The target is a dithiol-disulfide isomerase from Lacticaseibacillus. Its site is largely helical, with hydrophobic side chains set among polar and charged ones, and the binder is a nanobody.

Target sequence: MFLFVNPLGAQCRQAEAAVFRLQQESRQKVDLHVAMLLNFQVITDILTHHHQDPKDLNLRNLVNDAAYQVALDFKAAQLQGNQKARQLLLGEQEMFNDGNFTYDPAFAMALVSGYHLNQAAFLDDRQRLATTRCLDSDQHMAQEMGVTQAPDVVVFDTASLDAGVKLGNTRNYQRLKAVCEKLAEPTSPSMLHVL

Starting nanobody: QVQLQESGGGSVQPGGSLTLSCAASGYTDSIISIGWFRQAPGKENEGVAAILWAVGKPTYADSVKGRFTISRDNAKDTVYLRMNSLKPEDTAIYYCASLNMPEIDEEFVDYWGQGTQVTVSS

In silico complex, binder last:
Amino acid sequence: MFLFVNPLGAQCRQAEAAVFRLQQESRQKVDLHVAMLLNFQVITDILTHHHQDPKDLNLRNLVNDAAYQVALDFKAAQLQGNQKARQLLLGEQEMFNDGNFTYDPAFAMALVSGYHLNQAAFLDDRQRLATTRCLDSDQHMAQEMGVTQAPDVVVFDTASLDAGVKLGNTRNYQRLKAVCEKLAEPTSPSMLHVL
Amino acid sequence: QVQLQESGGGSVQPGGSLTLSCAASGYTDSIISIGWFRQAPGKENEGVAAILWAVGKPTYADSVKGRFTISRDNAKDTVYLRMNSLKPEDTAIYYCASLNMPEIDEEFVDYWGQGTQVTVSS
């Protein structure tokens, strides 16, 4: 399962909650990859959500820089565990609730400390080329799956990589659960015509 | 699992004060925020306040801003709701909740407490 998120995105939280609940409650193992979406449309959607001018180049640059820093922090934190990375992401998004897109490194480091991440390892890892390449990989996966906006959920059958179900901005836990259960059935006829 | 135990409810006169406590136990490292909700008789459940677990950043509903203070005891995994200048409309059952998101929204609640009654009447 792939979950594409807006790095600053309060807009993605209902879809994130549904996906994380499914991963916790599913009897079947759900392989979840959380991908950071960094594109022109994501920046537009952030500014529009905050009732700000999406054509203001200074605001676009602030949003882009903040989104990149948050995405970088997420990928660095994943090296210490997916749960810790998720906790950091959700906490860092609280910097931007008032439409001020200034990334605050001191607040980020307070979260790193509060969630018991190794601070020295986190700082080293966020500077590594391998971390930047993980972000580039997320953009390539978005292109291959036809994902242009966040949130988006793409579900694959573990038996067939050719067979993905793109759910879009799904906020409904029961719908998400039903799709995953149906794809996991050995005799499921439903594999791909939902796309 | 997270377990939540509320305490500190009771009856007070209008303008009085109460402090509610919420003790968290179990797998508390999974908590994103702790929040308080309230339900008055015949009314829908309402978010009151939440605190971001890792850093203690509070948020408040507009109806309680300036009167209520949410805080965390870092040593005890306990969240407090200090309620000042209480009004009759603050009468409700107050529920502590653990949330999987920073927002105080019933949709994001993972675990509920049992609830504690607060009554404000002359």
């Amino acid at each position: 399962m792939f979950l594409f998120v807006n790095p600053l995105g309060a807009q993605c939280r209902q879809a994130e909650a549904a996906v994380f609940r499914l991963q916790q409650e599913s009897r079947q193992k759900v392989d979840l990859h959380v991908a950071m979406l960094l594109n022109f449309q994501v920046i537009t959607d952030i500014l529009t959500h905050h009732h700000q001018d999406p054509k203001d180049l200074n605001l676009r640059n602030l949003v882009n820089d903040a989104a990149y820093q948050v995405a970088l922090d997420f990928k660095a934190a994943q090296l210490q565990g997916n749960q810790k990375a998720r906790q950091l992401l959700l906490g860092e998004q609280e910097m931007f609730n008032d439409g001020n897109f200034t990334y605050d490194p001191a607040f980020a480091m307070a979260l790193v400390s509060g969630y018991h991440l190794n601070q020295a390892a986190f700082l080293d890892d966020r500077q590594r080329l391998a971390t930047t390449r993980c972000l580039d990989s997320d953009q390539h996966m978005a292109q291959e799956m036809g994902v242009t906006q966040a949130p988006d959920v793409v579900v694959f059958d573990t038996a067939s990589l050719d067979a993905g179900v793109k759910l879009g901005n799904t906020r409904n836990y029961q719908r998400l659960k039903a799709v995953c259960e149906k794809l996991a059935e050995p005799t499921s006829p439903s594999m791909l015509h939902v796309l | 699992q997270v377990q939540l135990q509320e305490s500190g409810g009771g009856s007070v006169q209008p303008g009085g004060s109460l402090t509610l406590s919420c003790a968290a136990s179990g797998y508390t490292d999974s908590i994103i925020s702790i929040g308080w909700f309230r339900q008055a008789p015949g009314k829908e459940n309402e978010g009151v306040a939440a605190i971001l677990w890792a850093v203690g950043k509070p948020t408040y509903a507009d109806s309680v801003k300036g009167r209520f203070t949410i805080s965390r005891d870092n040593a005890k995994d306990t969240v407090y709701l200090r309620m000042n200048s209480l009004k009759p409309e603050d009468t409700a059952i107050y529920y502590c909740a653990s949330l999987n998101m920073p927002e105080i929204d019933e949709e994001f609640v993972d675990y509920w407490g049992q609830g504690t009654q607060v009554t404000v009447s002359s």

Every structure and binding outcome here is a computational prediction, and none comes from an assay. Residues are numbered sequentially along each chain, not by an antibody scheme. Each mutant is made from the baseline, meaning the best design so far.

The binder's S30, in CDR1, only grazes target Q83 and Q87. If I introduce S30A, does predicted binding go down?

Prediction: No, it holds steady. Alanine grazes the same pair, suggesting that the serine hydroxyl contributes little. The baseline keeps S30.

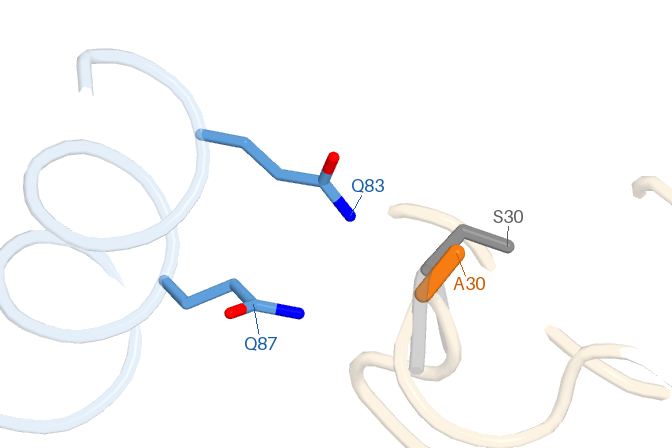
S30A beside target Q83 and Q87, with the old side chain gray, the new one orange and target residues blue. Dashes in these pictures mark polar contacts in a single prediction; the discussion ignores those that don't recur across predictions.

In CDR3, N100 makes faint contact with target A17 and L90. How does N100Y compare with the baseline?

Prediction: It probably outperforms the baseline, and the edit is carried forward. Y100 hydrogen-bonds to the backbone of target A17 and rests against A17 and R21. Its reach and broad ring plausibly outweigh the packing that binder M101 loses with target E16, and binder F108 with target R13 and Q14.

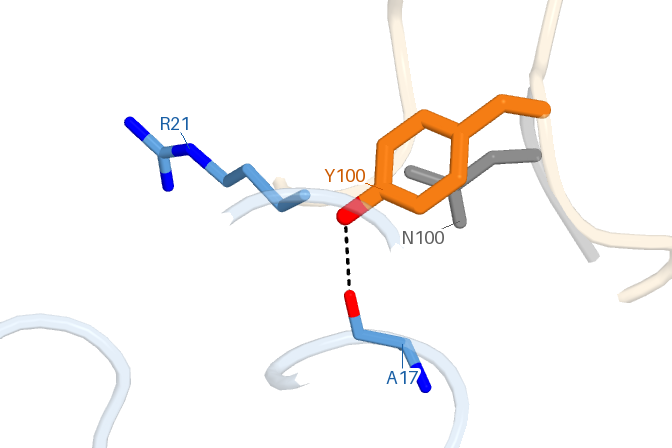
N100Y with target A17 and R21.

P102 in CDR3 sits against target R13, L90 and E94. Would one expect the P102L mutant to bind less well than the baseline?

Prediction: Yes, far weaker binding is expected, so P102 stays. The mutant cannot be placed reliably on the target. Proline may hold the loop in a shape that the more flexible leucine cannot maintain.

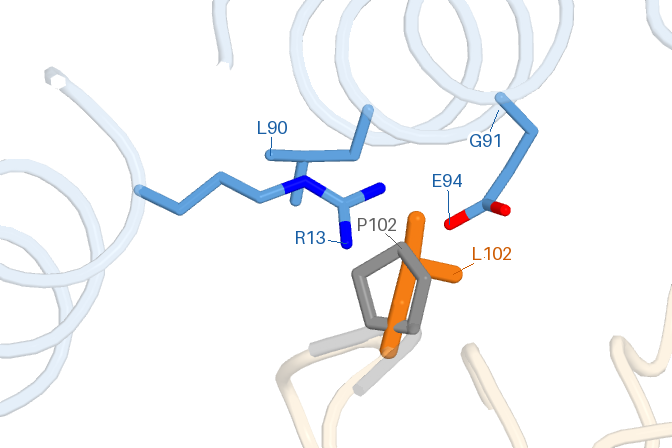
P102L with target R13, L90, G91 and E94.

I31 in CDR1 brushes target Q87 and Y115. If I introduce I31P, does modelled binding fall?

Prediction: No, it stays about level, and the edit is not kept. P31 brushes only Y115. A backbone hydrogen bond to target Q87 passes from binder D29 to S30, while those residues gain packing with target Q83 and Y115, respectively. The loop seems to trade comparable contacts.

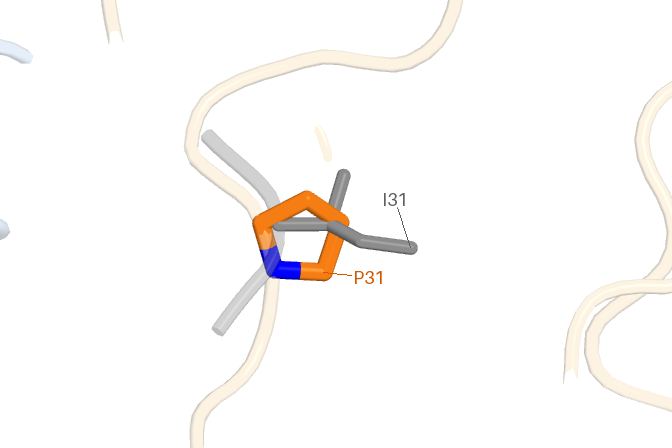
I31P, with no target residue near enough to be drawn.

In CDR3, D105 skims target Q14, and F108 leans on target A17. How does a mutant with D105Q and F108Y fare against the baseline?

Prediction: It probably does better, and both edits enter the baseline. Q105 has no persistent target contact, Y108 still leans on A17, and binder D110 gains a hydrogen bond to target Q24. Removing a charge or adding a hydroxyl may reposition the loop, but neither edit can be credited alone.

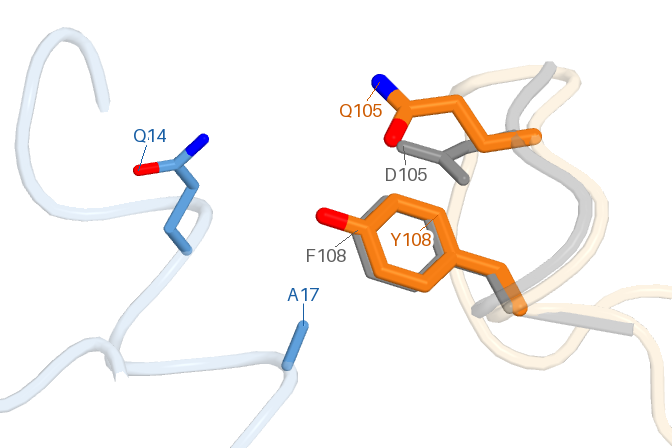
D105Q and F108Y with target Q14 and A17.

Binder Y100 now hydrogen-bonds to the target's A17 backbone and lies against A17, F20 and R21, while D110, also in CDR3, bonds to target Q24. Would one anticipate weaker binding with Y100H and D110F?

Prediction: Yes, much weaker binding is anticipated, and both edits are dropped. No trustworthy pose emerges. Histidine is shorter than tyrosine, and phenylalanine cannot replace aspartate's hydrogen bond, so either edit could be responsible.

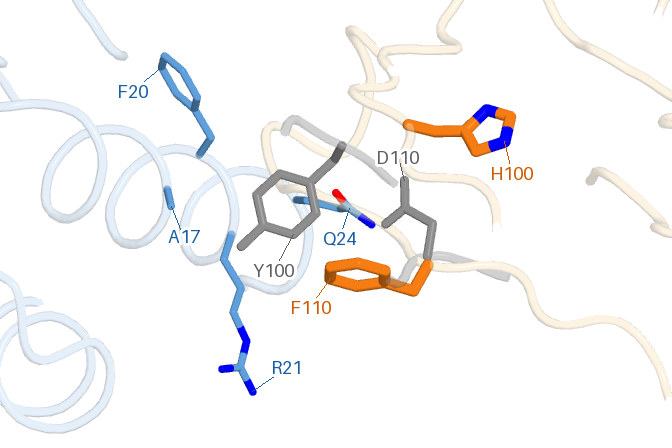
Y100H and D110F laid onto the baseline's pose, with target A17, F20, R21 and Q24.

Starting from those same contacts of binder Y100 and D110, if I introduce Y100N and D110E, does predicted binding go down?

Prediction: Yes, it drops, and the baseline stands. N100 only grazes target L90, and E110 only grazes Q24. New packing of binder M101 with target R13 and E16, and of binder E103 with R13, apparently fails to compensate. The earlier gain from N100Y points to the missing tyrosine, though the longer acid may also cost something.

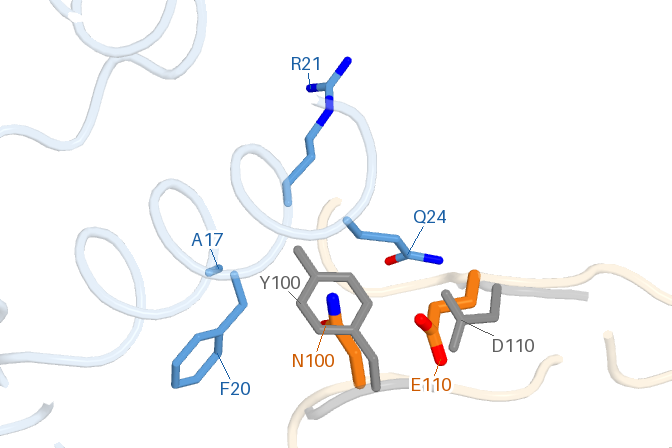
Y100N and D110E with target A17, F20, R21 and Q24.

M101 in CDR3 nestles against target A17 and L90. How does M101V affect the binder?

Prediction: It probably underperforms the baseline by a wide margin, so M101 stays. Valine keeps both contacts, but binder Y100 loses its bond to the A17 backbone. A short, branched side chain may unsettle its neighbor. The decline comes despite new backbone bonds from binder S30 and I31 to target Q87, and despite binder E103 no longer lying near the like-charged target E94.

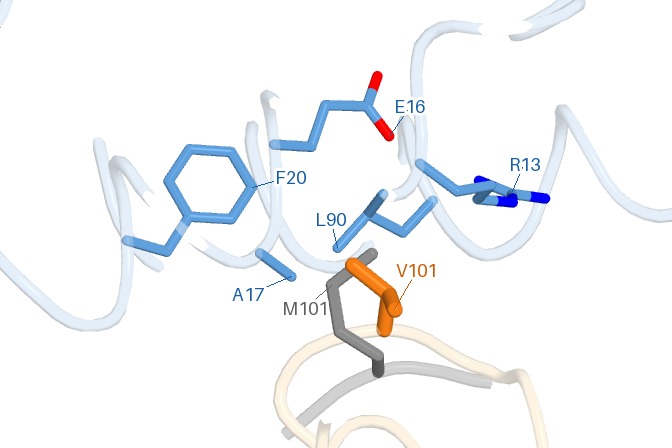
M101V with target R13, E16, A17, F20 and L90.

I32 in CDR1 presses against target Q87 and L90. Would one expect the I32T mutant to bind less well?

Prediction: No, better binding is expected, and this becomes the baseline. T32 trades that packing for a hydrogen bond from its backbone to target Y115. Binder D29 gains a backbone bond to target Q83 and a bond to H116, and the backbone of binder I31 bonds to target Q87. The smaller, more polar threonine may let CDR1 settle against these polar groups.

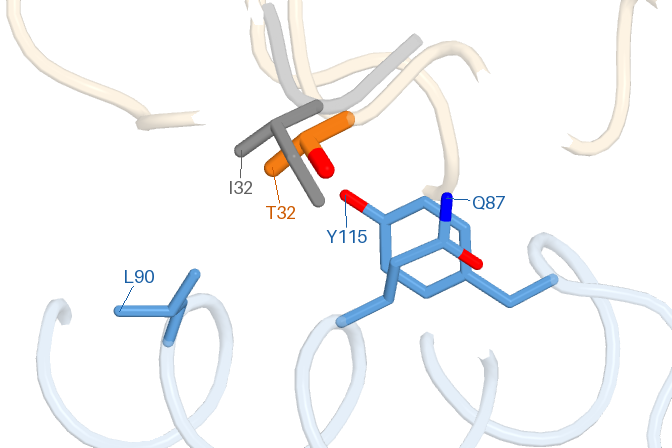
I32T with target Q87, L90 and Y115.

Binder I31 bonds through its backbone to target Q87, and V55 in CDR2 rests on target F107, A110 and L111. If I introduce I31V and V55D, does computed binding fall?

Prediction: Yes, sharply, and neither edit is kept. No dependable pose is found. Placing a charge against a hydrophobic patch makes V55D the likelier cause, although this mutant does not isolate it.

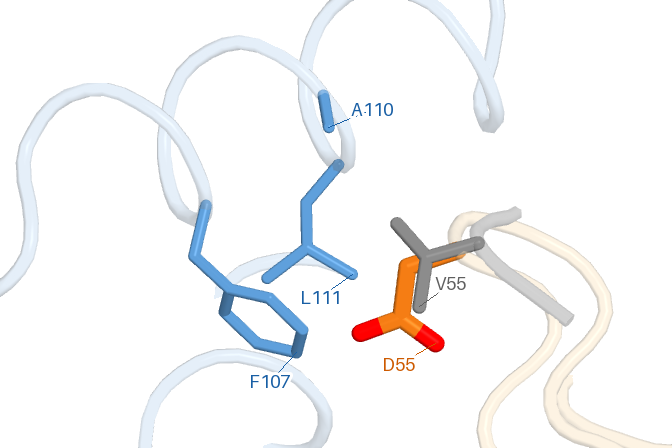
V55D laid onto the baseline's pose, with target F107, A110 and L111.

D29 in CDR1 hydrogen-bonds to target H116 and, through its backbone, to Q83 and Q87. How does D29V measure up?

Prediction: It probably underperforms the baseline, so D29 remains. V29 keeps only the Q87 bond. Binder S30 gains a backbone bond to Q87, but binder W53 loses its packing with target Y115. Valine has no polar group to offer H116, which may loosen this edge of the interface.

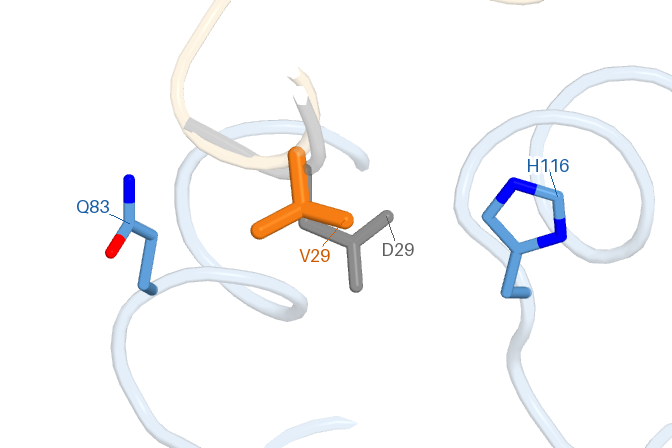
D29V with target Q83 and H116.

With T32 in the baseline, binder M101 still contacts target A17 and L90. Would one anticipate weaker binding from M101V in this setting?

Prediction: Yes, far weaker binding is again anticipated, and the edit is discarded. Valine retains both contacts, but binder Y100 again loses its bond to A17, and binder D29 loses its bond to target H116. The repeat suggests that methionine helps position Y100.

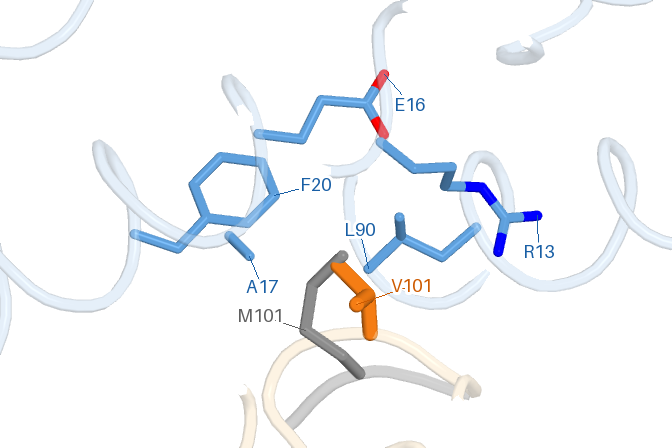
M101V with target R13, E16, A17, F20 and L90.

E103 in CDR3 forms a salt bridge with target R13 and lies near the similarly negative target E94. If I introduce E103D, does predicted binding go down?

Prediction: No, it is about the same, and the baseline keeps E103. Aspartate preserves both the bridge and the nearness to E94, so the acid's length appears to matter little.

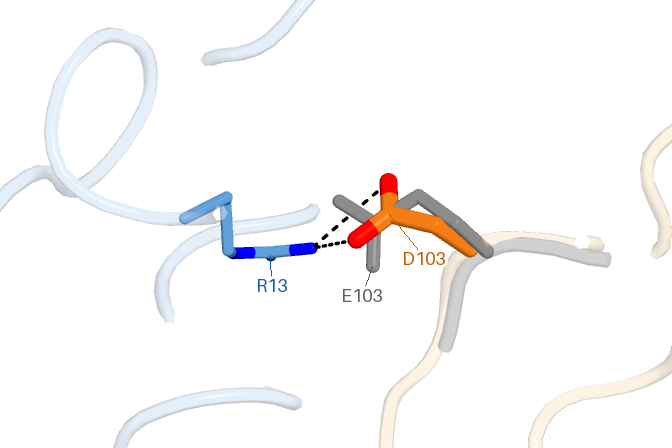
E103D with target R13.

The backbone of binder T32 bonds to target Y115, while L52 in CDR2 lightly touches target G91, E94, L111 and Y115. How do T32D and L52I together compare with the baseline?

Prediction: They probably fall far short, and neither is kept. I52 sits against E94, but D32 only skims target Q87, L90 and Y115. Binder D29 loses its bonds to target Q83 and H116, and binder W53 its packing with Y115. Either the new charge or the altered branching could displace these loops.

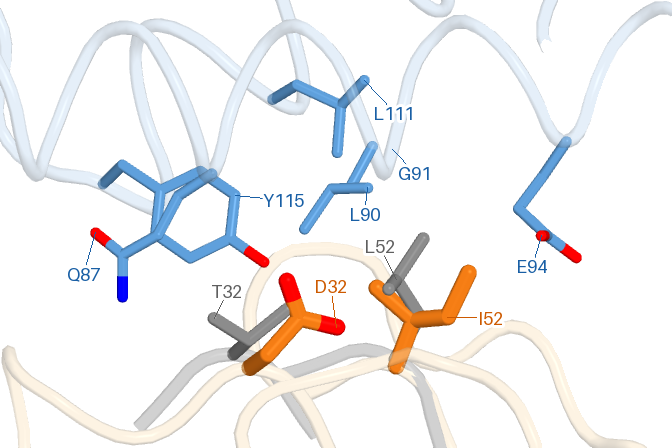
T32D and L52I with target Q87, L90, G91, E94, L111 and Y115.

Binder M101 lays a nonpolar side chain against target A17 and L90. Would one expect the M101Q mutant to bind less well?

Prediction: Yes, much weaker binding is expected, and M101 stays. Glutamine keeps that packing and adds hydrogen bonds to the backbones of target R13 and A17. However, binder Y100 loses its A17 bond and its contact with target F20. The amide may compete with tyrosine, so similar length seems insufficient.

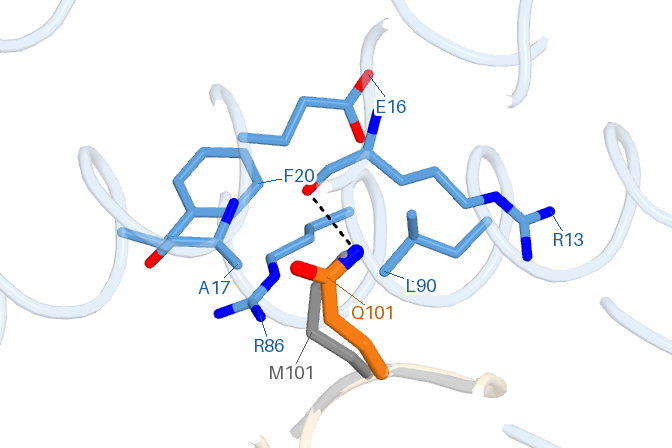
M101Q with target R13, E16, A17, F20, R86 and L90.

The best design carries I32T, N100Y, D105Q and F108Y. It is predicted to bind far better than the starting nanobody, and its interface is modelled with confidence.

Final nanobody: QVQLQESGGGSVQPGGSLTLSCAASGYTDSITSIGWFRQAPGKENEGVAAILWAVGKPTYADSVKGRFTISRDNAKDTVYLRMNSLKPEDTAIYYCASLYMPEIQEEYVDYWGQGTQVTVSS

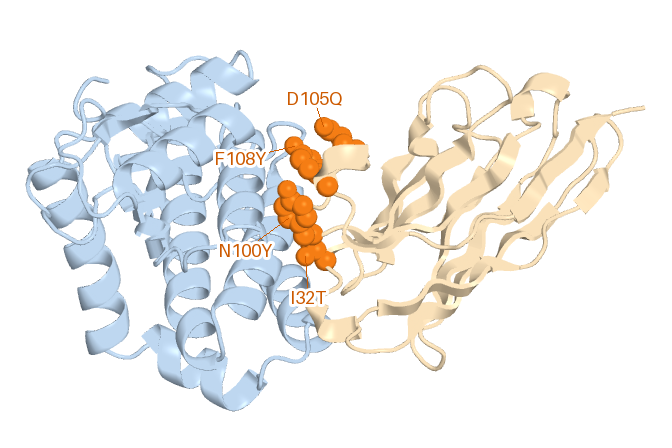
The final complex, with the target pale blue, the binder pale orange and side chains that differ from the start as orange spheres.

For this target, the predictions favor a CDR3 with tyrosine at 100, reaching target A17, F20 and R21, followed by unbranched, nonpolar methionine at 101 and proline at 102. Either acid at 103 serves target R13. Binder Q105 and Y108 are favored as a pair, with D110 bonding to target Q24.

In CDR1, they favor threonine at 32 and aspartate at 29, in a loop that hydrogen-bonds to target Q83, Q87, Y115 and H116. The side chains at 30 and 31 appear more forgiving. In CDR2, W53, A54 and V55 cover the target's hydrophobic patch around F107, L111 and Y115, while binder K57 pairs with target E94.

The predictions argue against valine or glutamine at binder position 101, leucine at 102 and valine at 29. On the weaker evidence of paired edits, they also discourage aspartate at 32 or 55, isoleucine at 52, histidine at 100 and replacing D110.